# Mutating an antibody Fv against secondary thiamine-phosphate synthase enzyme

The target is secondary thiamine-phosphate synthase enzyme: MVCLNYEIELSSSARTDIFDVTEEVQKVVLQSGLKKGLVTVHTPGSTAAVTTIEYESGALSDFTRVLENLAPVDGEYAHNARWGDGNGYSHVRAALLGPSLCVPVKDGGALLGAWQQIIVLDFDNRPRKRRVIIQVLGERG

The starting Fv, numbered sequentially along each chain, is: VH: QVQLVQSGAEVKKPGASVKVSCKASGYTFTKHDMHWVRQAPGQGLEWMGYIYPESGSTKYNEKFKGKATMTSDTSASTAYMELSSLRSDDTAVYYCARQYKPMSIGLDYWGQGTTVTVSS VL: DIVMTQSPSTLSASVGDRVTITCKASQSTVDGPAWYQQKPGKAPKLLISDSSKLQSGVPSRFSGSGSGTEFTLTISSLQPDDFATYFCQQARNRGFTFGQGTKLEIK

Co-folded model of the target and the binder:
Amino acid sequence: MVCLNYEIELSSSARTDIFDVTEEVQKVVLQSGLKKGLVTVHTPGSTAAVTTIEYESGALSDFTRVLENLAPVDGEYAHNARWGDGNGYSHVRAALLGPSLCVPVKDGGALLGAWQQIIVLDFDNRPRKRRVIIQVLGERG
Amino acid sequence: QVQLVQSGAEVKKPGASVKVSCKASGYTFTKHDMHWVRQAPGQGLEWMGYIYPESGSTKYNEKFKGKATMTSDTSASTAYMELSSLRSDDTAVYYCARQYKPMSIGLDYWGQGTTVTVSS
Amino acid sequence: DIVMTQSPSTLSASVGDRVTITCKASQSTVDGPAWYQQKPGKAPKLLISDSSKLQSGVPSRFSGSGSGTEFTLTISSLQPDDFATYFCQQARNRGFTFGQGTKLEIK
Repeated sequence: MVCLNYEIELSSSARTDIFDVTEEVQKVVLQSGLKKGLVTVHTPGSTAAVTTIEYESGALSDFTRVLENLAPVDGEYAHNARWGDGNGYSHVRAALLGPSLCVPVKDGGALLGAWQQIIVLDFDNRPRKRRVIIQVLGERG
Repeated sequence: QVQLVQSGAEVKKPGASVKVSCKASGYTFTKHDMHWVRQAPGQGLEWMGYIYPESGSTKYNEKFKGKATMTSDTSASTAYMELSSLRSDDTAVYYCARQYKPMSIGLDYWGQGTTVTVSS
Repeated sequence: DIVMTQSPSTLSASVGDRVTITCKASQSTVDGPAWYQQKPGKAPKLLISDSSKLQSGVPSRFSGSGSGTEFTLTISSLQPDDFATYFCQQARNRGFTFGQGTKLEIK
């Protein structure tokens, strides 16, 4: 039984960025030598999230529209009133989605459908570097 | 009823470009990915990429990025694949093929193929 | 990219034989592979999708099976029309990969 951590870094813009990290995750899983187990993808922070989607312009556009309906950028947030940073929507969106995703692993592959991409969403309203932790846990062959 | 009809054979010189067309009928063109697959003489099948006509979204095999450009004309139900800076090793048969993604990853209908010959 | 390795590359057989073609994936995925038949000068024809689902109009002597990283196409009783080249195909992360092909020749 092994447990290994890998890390990648993403550079976000001054607005919501949606990164496809599927190949990085699959590369980590393959290089880990796991025959069976789990991979966890986690972004430390309160204004970013991890989930899956088909990574194509229509689905991404639909998702962005629904996020705006649920947690508008220009909505009233108690967070903004307290801190004056204007990113209350970022915290709400991140909390709705969650910061981590776990995918089963078999024979050096994370068990994703061909149309199922792992994405990291950075909702912060400022450019920054965003850490993504990829942890594998399982049995080597 | 589903039919994909490709443009005719092309003979080109090195350095030229070629644009192959694939006209679709018998289904809703905009709702299905259109793939392009090449086959060099005596060789196997090589996936080049696809276009989703409704959005214009594409995915290319890395080997063909910068070489192939896939587009579509939704009003004409026609997909296009353009190869630039042709070389002799681009000589091949080029196929368009439809994917009905909700059902499978399989390519269920294919065009008849377009032979592109690049000769000096 | 996922790598699909077919075996054998060439198979000689007689009418009435049972033949098996194997395709091995470099890693497991969720989607079942597709199998194609191609005759000289013709476009490939989809035979099987999702590992074992026979396409409409494909004779029942064709069958597909397998799981994980190893998949097979079987022809239970070879007919003259079956001498062709066969390809497997998989998808991962919106990309497609074909096996290198298996040429089925008359003995």

All structures and binding changes here are computed predictions, not lab measurements.

## VL Asp31 to Tyr

The VL Asp31 to Tyr mutant is predicted to bind far less strongly than the starting design, our initial baseline. In CDR-L1, Asp31 hydrogen-bonds to the backbone of target Ala114. The mutant cannot be placed reliably, so the cause is an inference: a bulky ring probably cannot reproduce that short polar contact. Asp31 stays.

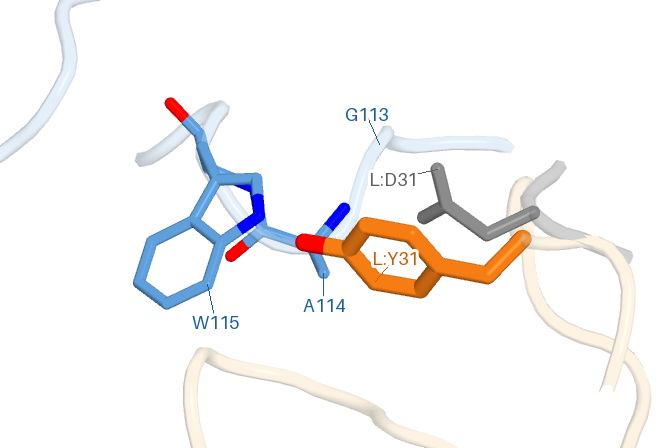
VL Asp31 (gray) to Tyr (orange), laid onto the baseline pose, with target Gly113, Ala114 and Trp115 in blue. Each close-up shows one of several predicted models, with close polar atoms joined by dashes; a bond that most other predictions lack is treated as absent in the text.

## VH Ile105 to Phe and VL Val30 to Phe

After VH Ile105 to Phe and VL Val30 to Phe, predicted binding deteriorates sharply. Ile105 in CDR-H3 grazes target Ala114 and Trp115, while Val30 in CDR-L1 rests against target Leu111 and Leu112. No convincing complex emerges with the two rings. Crowding is plausible, but either mutation could be responsible, and neither is kept.

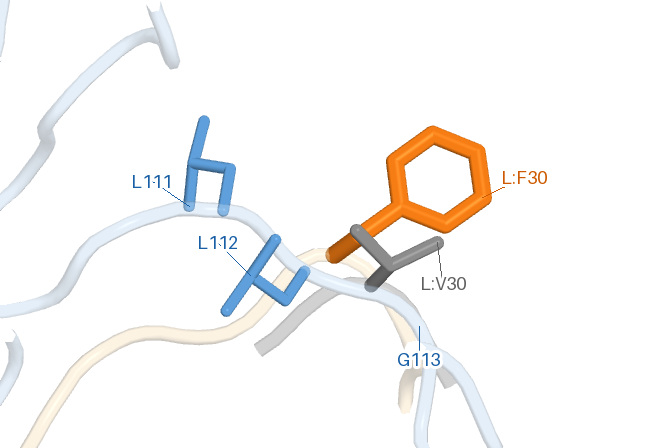
VL Val30 to Phe beside target Leu111, Leu112 and Gly113.

## VH Gln99 to Leu

Introduced into CDR-H3, VH Gln99 to Leu improves predicted binding. Both side chains lie against target Trp115, but nonpolar leucine is probably the better partner for an indole ring. Two hydrogen bonds also appear elsewhere, from VH Ser55 to target Glu56 and from the VH Ser104 backbone to target Trp115. This mutant becomes the baseline.

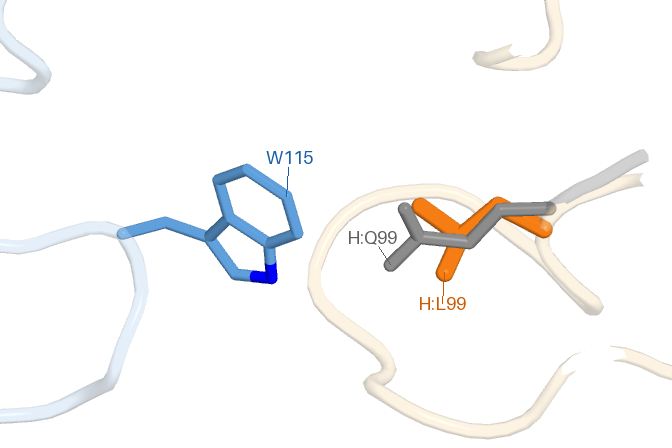
VH Gln99 to Leu beside target Trp115.

## VH Ser55 to Ile and VL Phe96 to Tyr

The mutant carrying VH Ser55 to Ile and VL Phe96 to Tyr is expected to bind much more weakly than the baseline. In CDR-H2, isoleucine lacks the hydroxyl that serine offers target Glu56. In CDR-L3, tyrosine adds a hydroxyl to a ring that contacts target Trp115. Without a dependable pose or single mutants, the blame cannot be divided. Both are dropped.

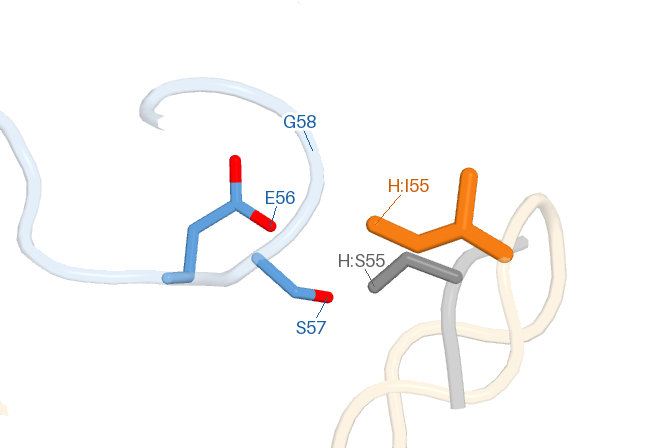
VH Ser55 to Ile near target Glu56, Ser57 and Gly58.

## VH Asp33 to Lys

Modelled binding improves after VH Asp33 to Lys. The CDR-H1 aspartate only brushes target Trp115, whereas lysine lies against it and forms a salt bridge with target Glu54. Lysine seems to suit both neighbours, offering methylene groups to the ring and a positive tip to the acid. VL Arg94 also gains a salt bridge to target Asp20. Lys33 joins the baseline.

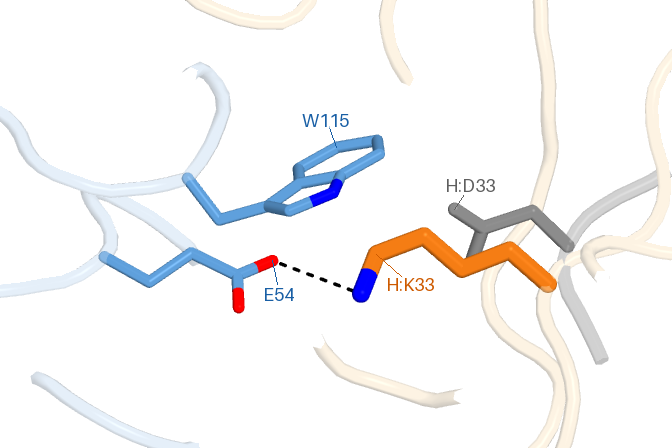
VH Asp33 to Lys with target Glu54 and Trp115.

## VH Tyr50 to Gly and VH Ile105 to Val

Together, VH Tyr50 to Gly and VH Ile105 to Val impair predicted binding. Glycine removes the CDR-H2 ring that leans on target Trp115, and valine keeps only a glancing contact with target Ala114. The bridge from VL Arg94 to target Asp20 also disappears. Reduced packing around the tryptophan is a likely cause, though neither mutation is tested alone. The baseline stands.

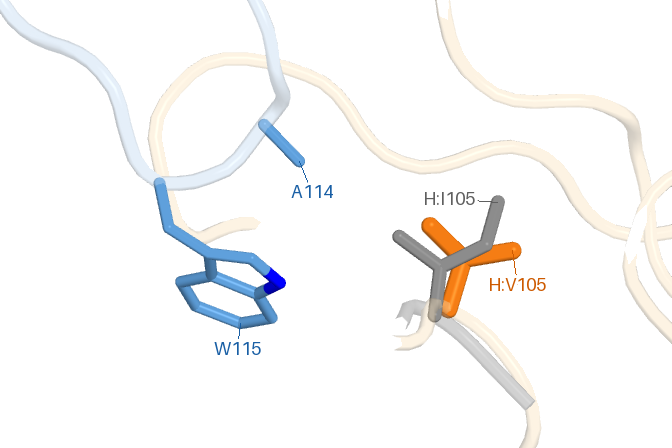
VH Ile105 to Val near target Ala114 and Trp115.

## VH Leu99 to Trp

The VH Leu99 to Trp mutant is computed to bind far less strongly than the baseline. Leucine fits against target Trp115, but the mutant yields no trustworthy pose. A second indole may be too large for a space already ringed by binder side chains. Leu99 remains.

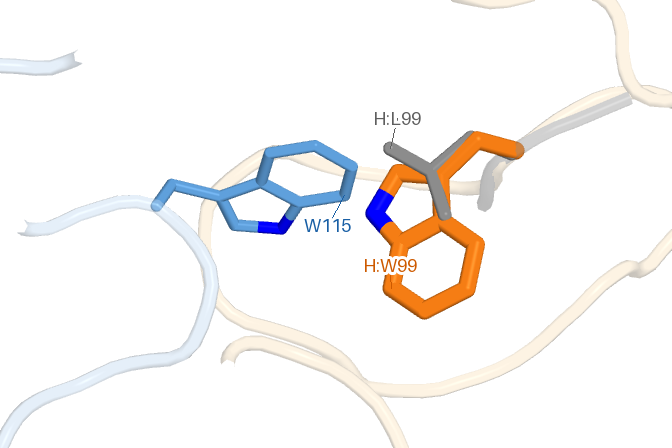
VH Leu99 to Trp, laid onto the baseline pose beside target Trp115.

## VH Ser57 to Asp and VL Arg92 to Gln

Following VH Ser57 to Asp and VL Arg92 to Gln, predicted binding improves. The CDR-H2 serine touches target Glu56, while the aspartate hydrogen-bonds to both the backbone and side chain of target Ser57, despite sitting near that glutamate's negative charge.

In CDR-L3, Arg92's salt bridge to target Glu23 goes, and Gln92 rests on target Gln26. VL Asn93 also loses its hydrogen bond to target Glu23. The new bonds may outweigh these costs, but the gain belongs to the pair, and both carry forward.

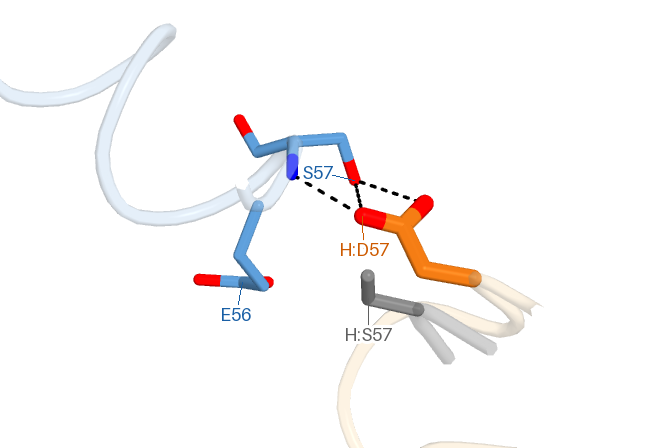
VH Ser57 to Asp with target Glu56 and Ser57.

## VH Tyr50 to Arg and VL Asn93 to Tyr

Introducing VH Tyr50 to Arg with VL Asn93 to Tyr severely impairs modelled binding. Tyr50 flanks target Trp115, while Asn93 in CDR-L3 contacts target Thr22 and hydrogen-bonds to target Gln117. The mutant's placement is uncertain, so the trouble could be charge at the first site, bulk at the second, or both. Neither is retained.

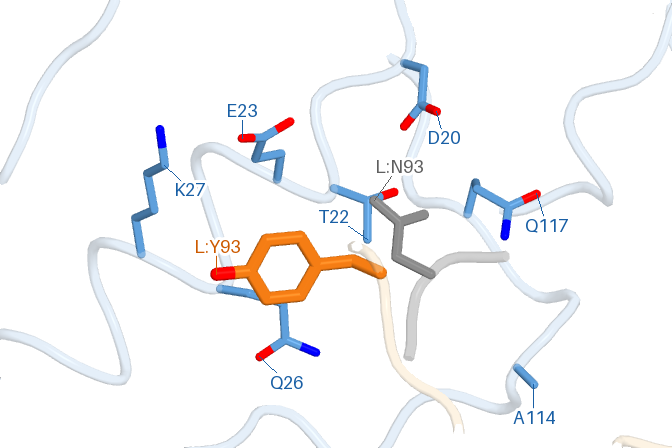
VL Asn93 to Tyr among target residues including Asp20, Thr22, Glu23 and Gln117.

## VH Gly106 to Ala and VL Gly95 to Lys

The mutant with VH Gly106 to Ala and VL Gly95 to Lys is predicted to bind more strongly than the baseline. Neither glycine contacts the target consistently, nor does the new CDR-H3 alanine. Lys95 in CDR-L3, however, forms a salt bridge with target Glu23, giving that acid a positive partner again.

In CDR-L1, VL Thr29 gains a hydrogen bond to the backbone of target Leu112, and VL Gln27 trades its bond to the target Gly108 backbone for contact with target Gly109. The salt bridge is the most visible explanation, but alanine could help by restricting its loop. Both enter the baseline.

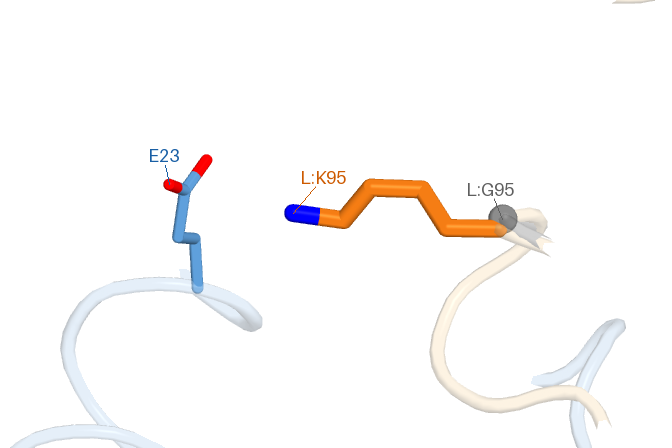
VL Gly95 to Lys with target Glu23.

## VH Leu99 to Glu

Computed binding deteriorates after VH Leu99 to Glu. Leucine's contact with target Trp115 is lost, and glutamate finds no lasting partner on the target. Taken with glutamine and tryptophan, this suggests that the position prefers a medium-sized nonpolar side chain. Leucine is kept.

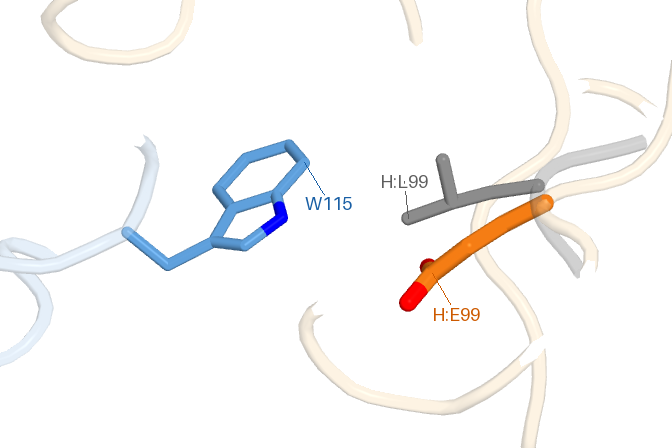
VH Leu99 to Glu near target Trp115.

## VH Pro102 to Ala

Placed in CDR-H3, VH Pro102 to Ala has essentially no effect on predicted binding. Proline only skims target Trp115, and alanine makes no persistent contact, so there seems to be little to lose. The baseline keeps proline.

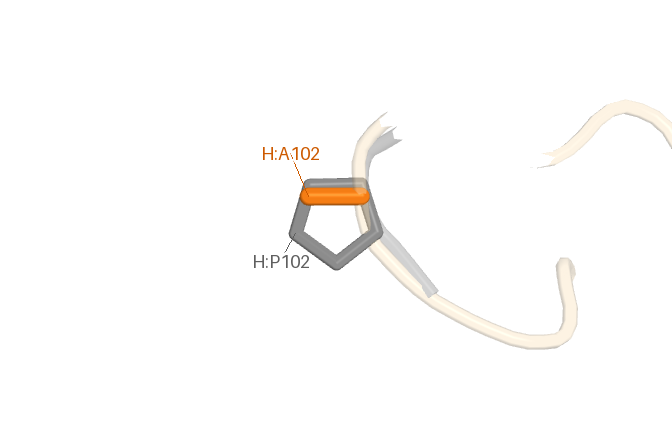
VH Pro102 to Ala, with no target residue close enough to be drawn.

## VL Arg94 to Gln and VL Phe96 to Val

The mutant combining VL Arg94 to Gln and VL Phe96 to Val is expected to bind less strongly than the baseline. Gln94 keeps the bonds to the backbones of target Tyr55 and Ala114 and adds one to target Gln117, but loses the bridge to target Asp20. Val96 no longer reaches target Trp115, and the bridge from VL Lys95 to target Glu23 also breaks. The missing ring may matter, though this pair cannot isolate it. Both are discarded.

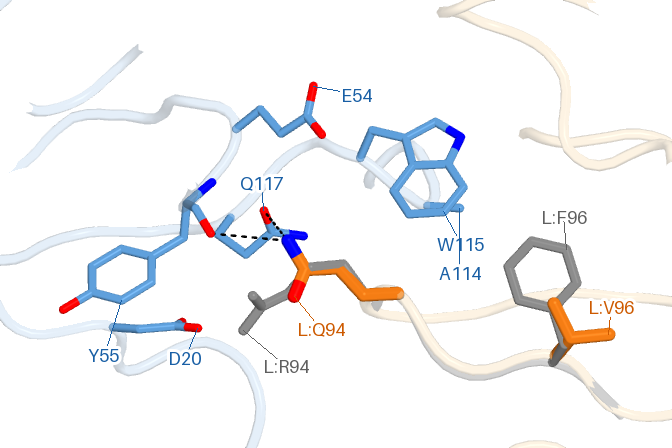
VL Arg94 to Gln and VL Phe96 to Val, with target residues including Asp20, Tyr55, Trp115 and Gln117.

## VL Asn93 to Glu

Predicted binding falls steeply after VL Asn93 to Glu. Glutamate still touches target Thr22, but it loses the hydrogen bond to target Gln117 and brings a negative charge close to target Asp20. VL Thr29 also loses its bond to target Leu112. Repulsion and lost hydrogen bonding probably act together, and Asn93 stays.

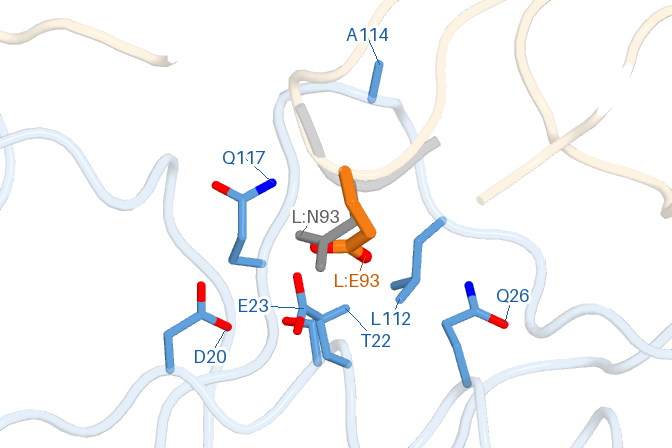
VL Asn93 to Glu among target residues including Asp20, Thr22, Glu23 and Gln117.

## VH Pro102 to Gly

Introducing VH Pro102 to Gly leaves modelled binding about the same. Glycine, like proline, makes only marginal contact with target Trp115, and VL Asp1 comes near the like-charged target Glu23 at no evident cost. As with alanine, the proline ring looks dispensable. The baseline is unchanged.

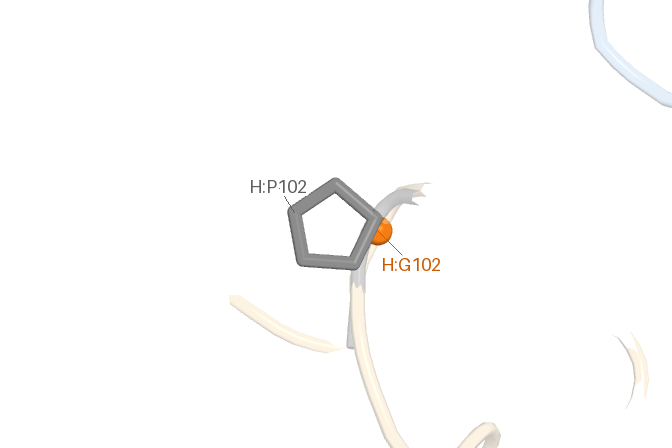
VH Pro102 to Gly, with no target residue near enough to show.

## VH Asp57 to Ala and VL Thr29 to Ser

With VH Asp57 to Ala and VL Thr29 to Ser, the mutant is predicted to bind more weakly than the baseline. Alanine gives up both hydrogen bonds to target Ser57, and VH Tyr52 loses contact with target Glu56. Ser29 retains a hydroxyl but not the bond to the target Leu112 backbone. Losses on either chain could explain the drop, and neither mutation is adopted.

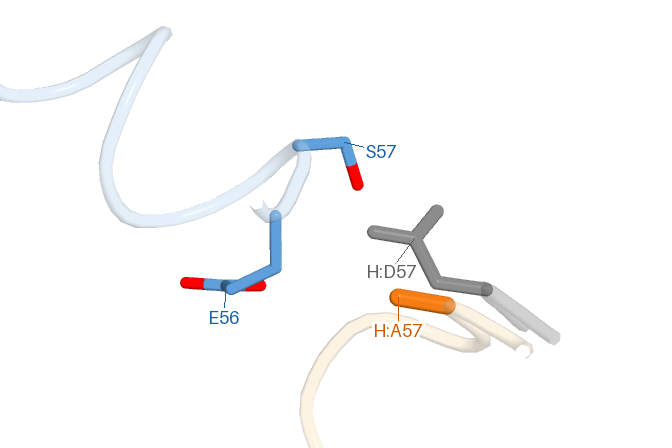
VH Asp57 to Ala near target Glu56 and Ser57.

## VL Arg94 to Thr

Computed binding remains comparable after VL Arg94 to Thr. Threonine loses the salt bridge to target Asp20 and the contacts with target Tyr55 and Gln117. It keeps the backbone-to-backbone hydrogen bond with target Ala114 and still lies against target Trp115. Those may be the interactions that count, although the contacts do not fully explain why the losses cost so little. Arg94 is retained.

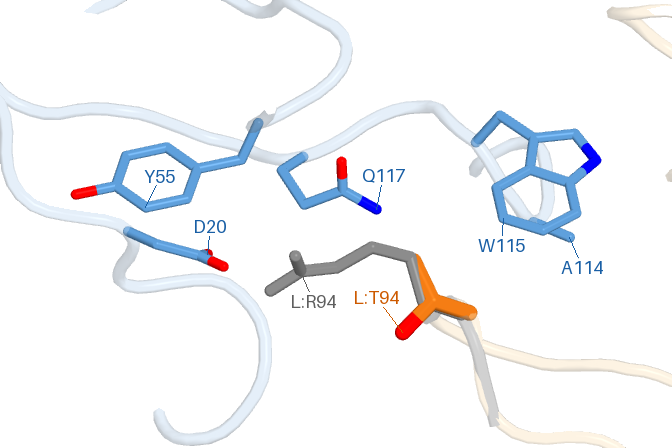
VL Arg94 to Thr with target Asp20, Tyr55, Ala114, Trp115 and Gln117.

## The resulting design

The best design carries VH Asp33 to Lys, Ser57 to Asp, Gln99 to Leu and Gly106 to Ala, plus VL Arg92 to Gln and Gly95 to Lys. It is predicted to bind far better than the start, with a confidently modelled interface.

Its sequence is: VH: QVQLVQSGAEVKKPGASVKVSCKASGYTFTKHKMHWVRQAPGQGLEWMGYIYPESGDTKYNEKFKGKATMTSDTSASTAYMELSSLRSDDTAVYYCARLYKPMSIALDYWGQGTTVTVSS VL: DIVMTQSPSTLSASVGDRVTITCKASQSTVDGPAWYQQKPGKAPKLLISDSSKLQSGVPSRFSGSGSGTEFTLTISSLQPDDFATYFCQQAQNRKFTFGQGTKLEIK

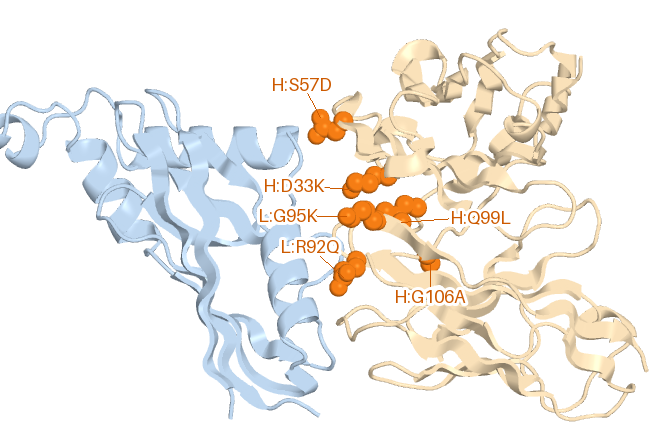
The whole final complex, with the target pale blue, the binder pale orange and side chains that differ from the start as orange spheres.

## What this target wants from a binder

The predictions favor surrounding target Trp115 with well-fitted nonpolar surface: leucine at VH 99, the rings of VH Tyr50 and VL Phe96, and lysine at VH 33, which also pairs with target Glu54. The evidence for the two rings comes only from double mutants.

Around that core, they favor short polar side chains, with VL Asp31 bonding to the target Ala114 backbone and VL Asn93 to target Gln117. Paired mutations also support aspartate at VH 57 for target Ser57 and lysine at VL 95 for target Glu23. Not every salt bridge appears essential, since VL 94 accepts threonine, and the peripheral VH 102 tolerates alanine or glycine.

The predictions argue against large aromatics at VL 31 and VH 99, glutamate at VH 99 or VL 93, and stripping away the packing around target Trp115.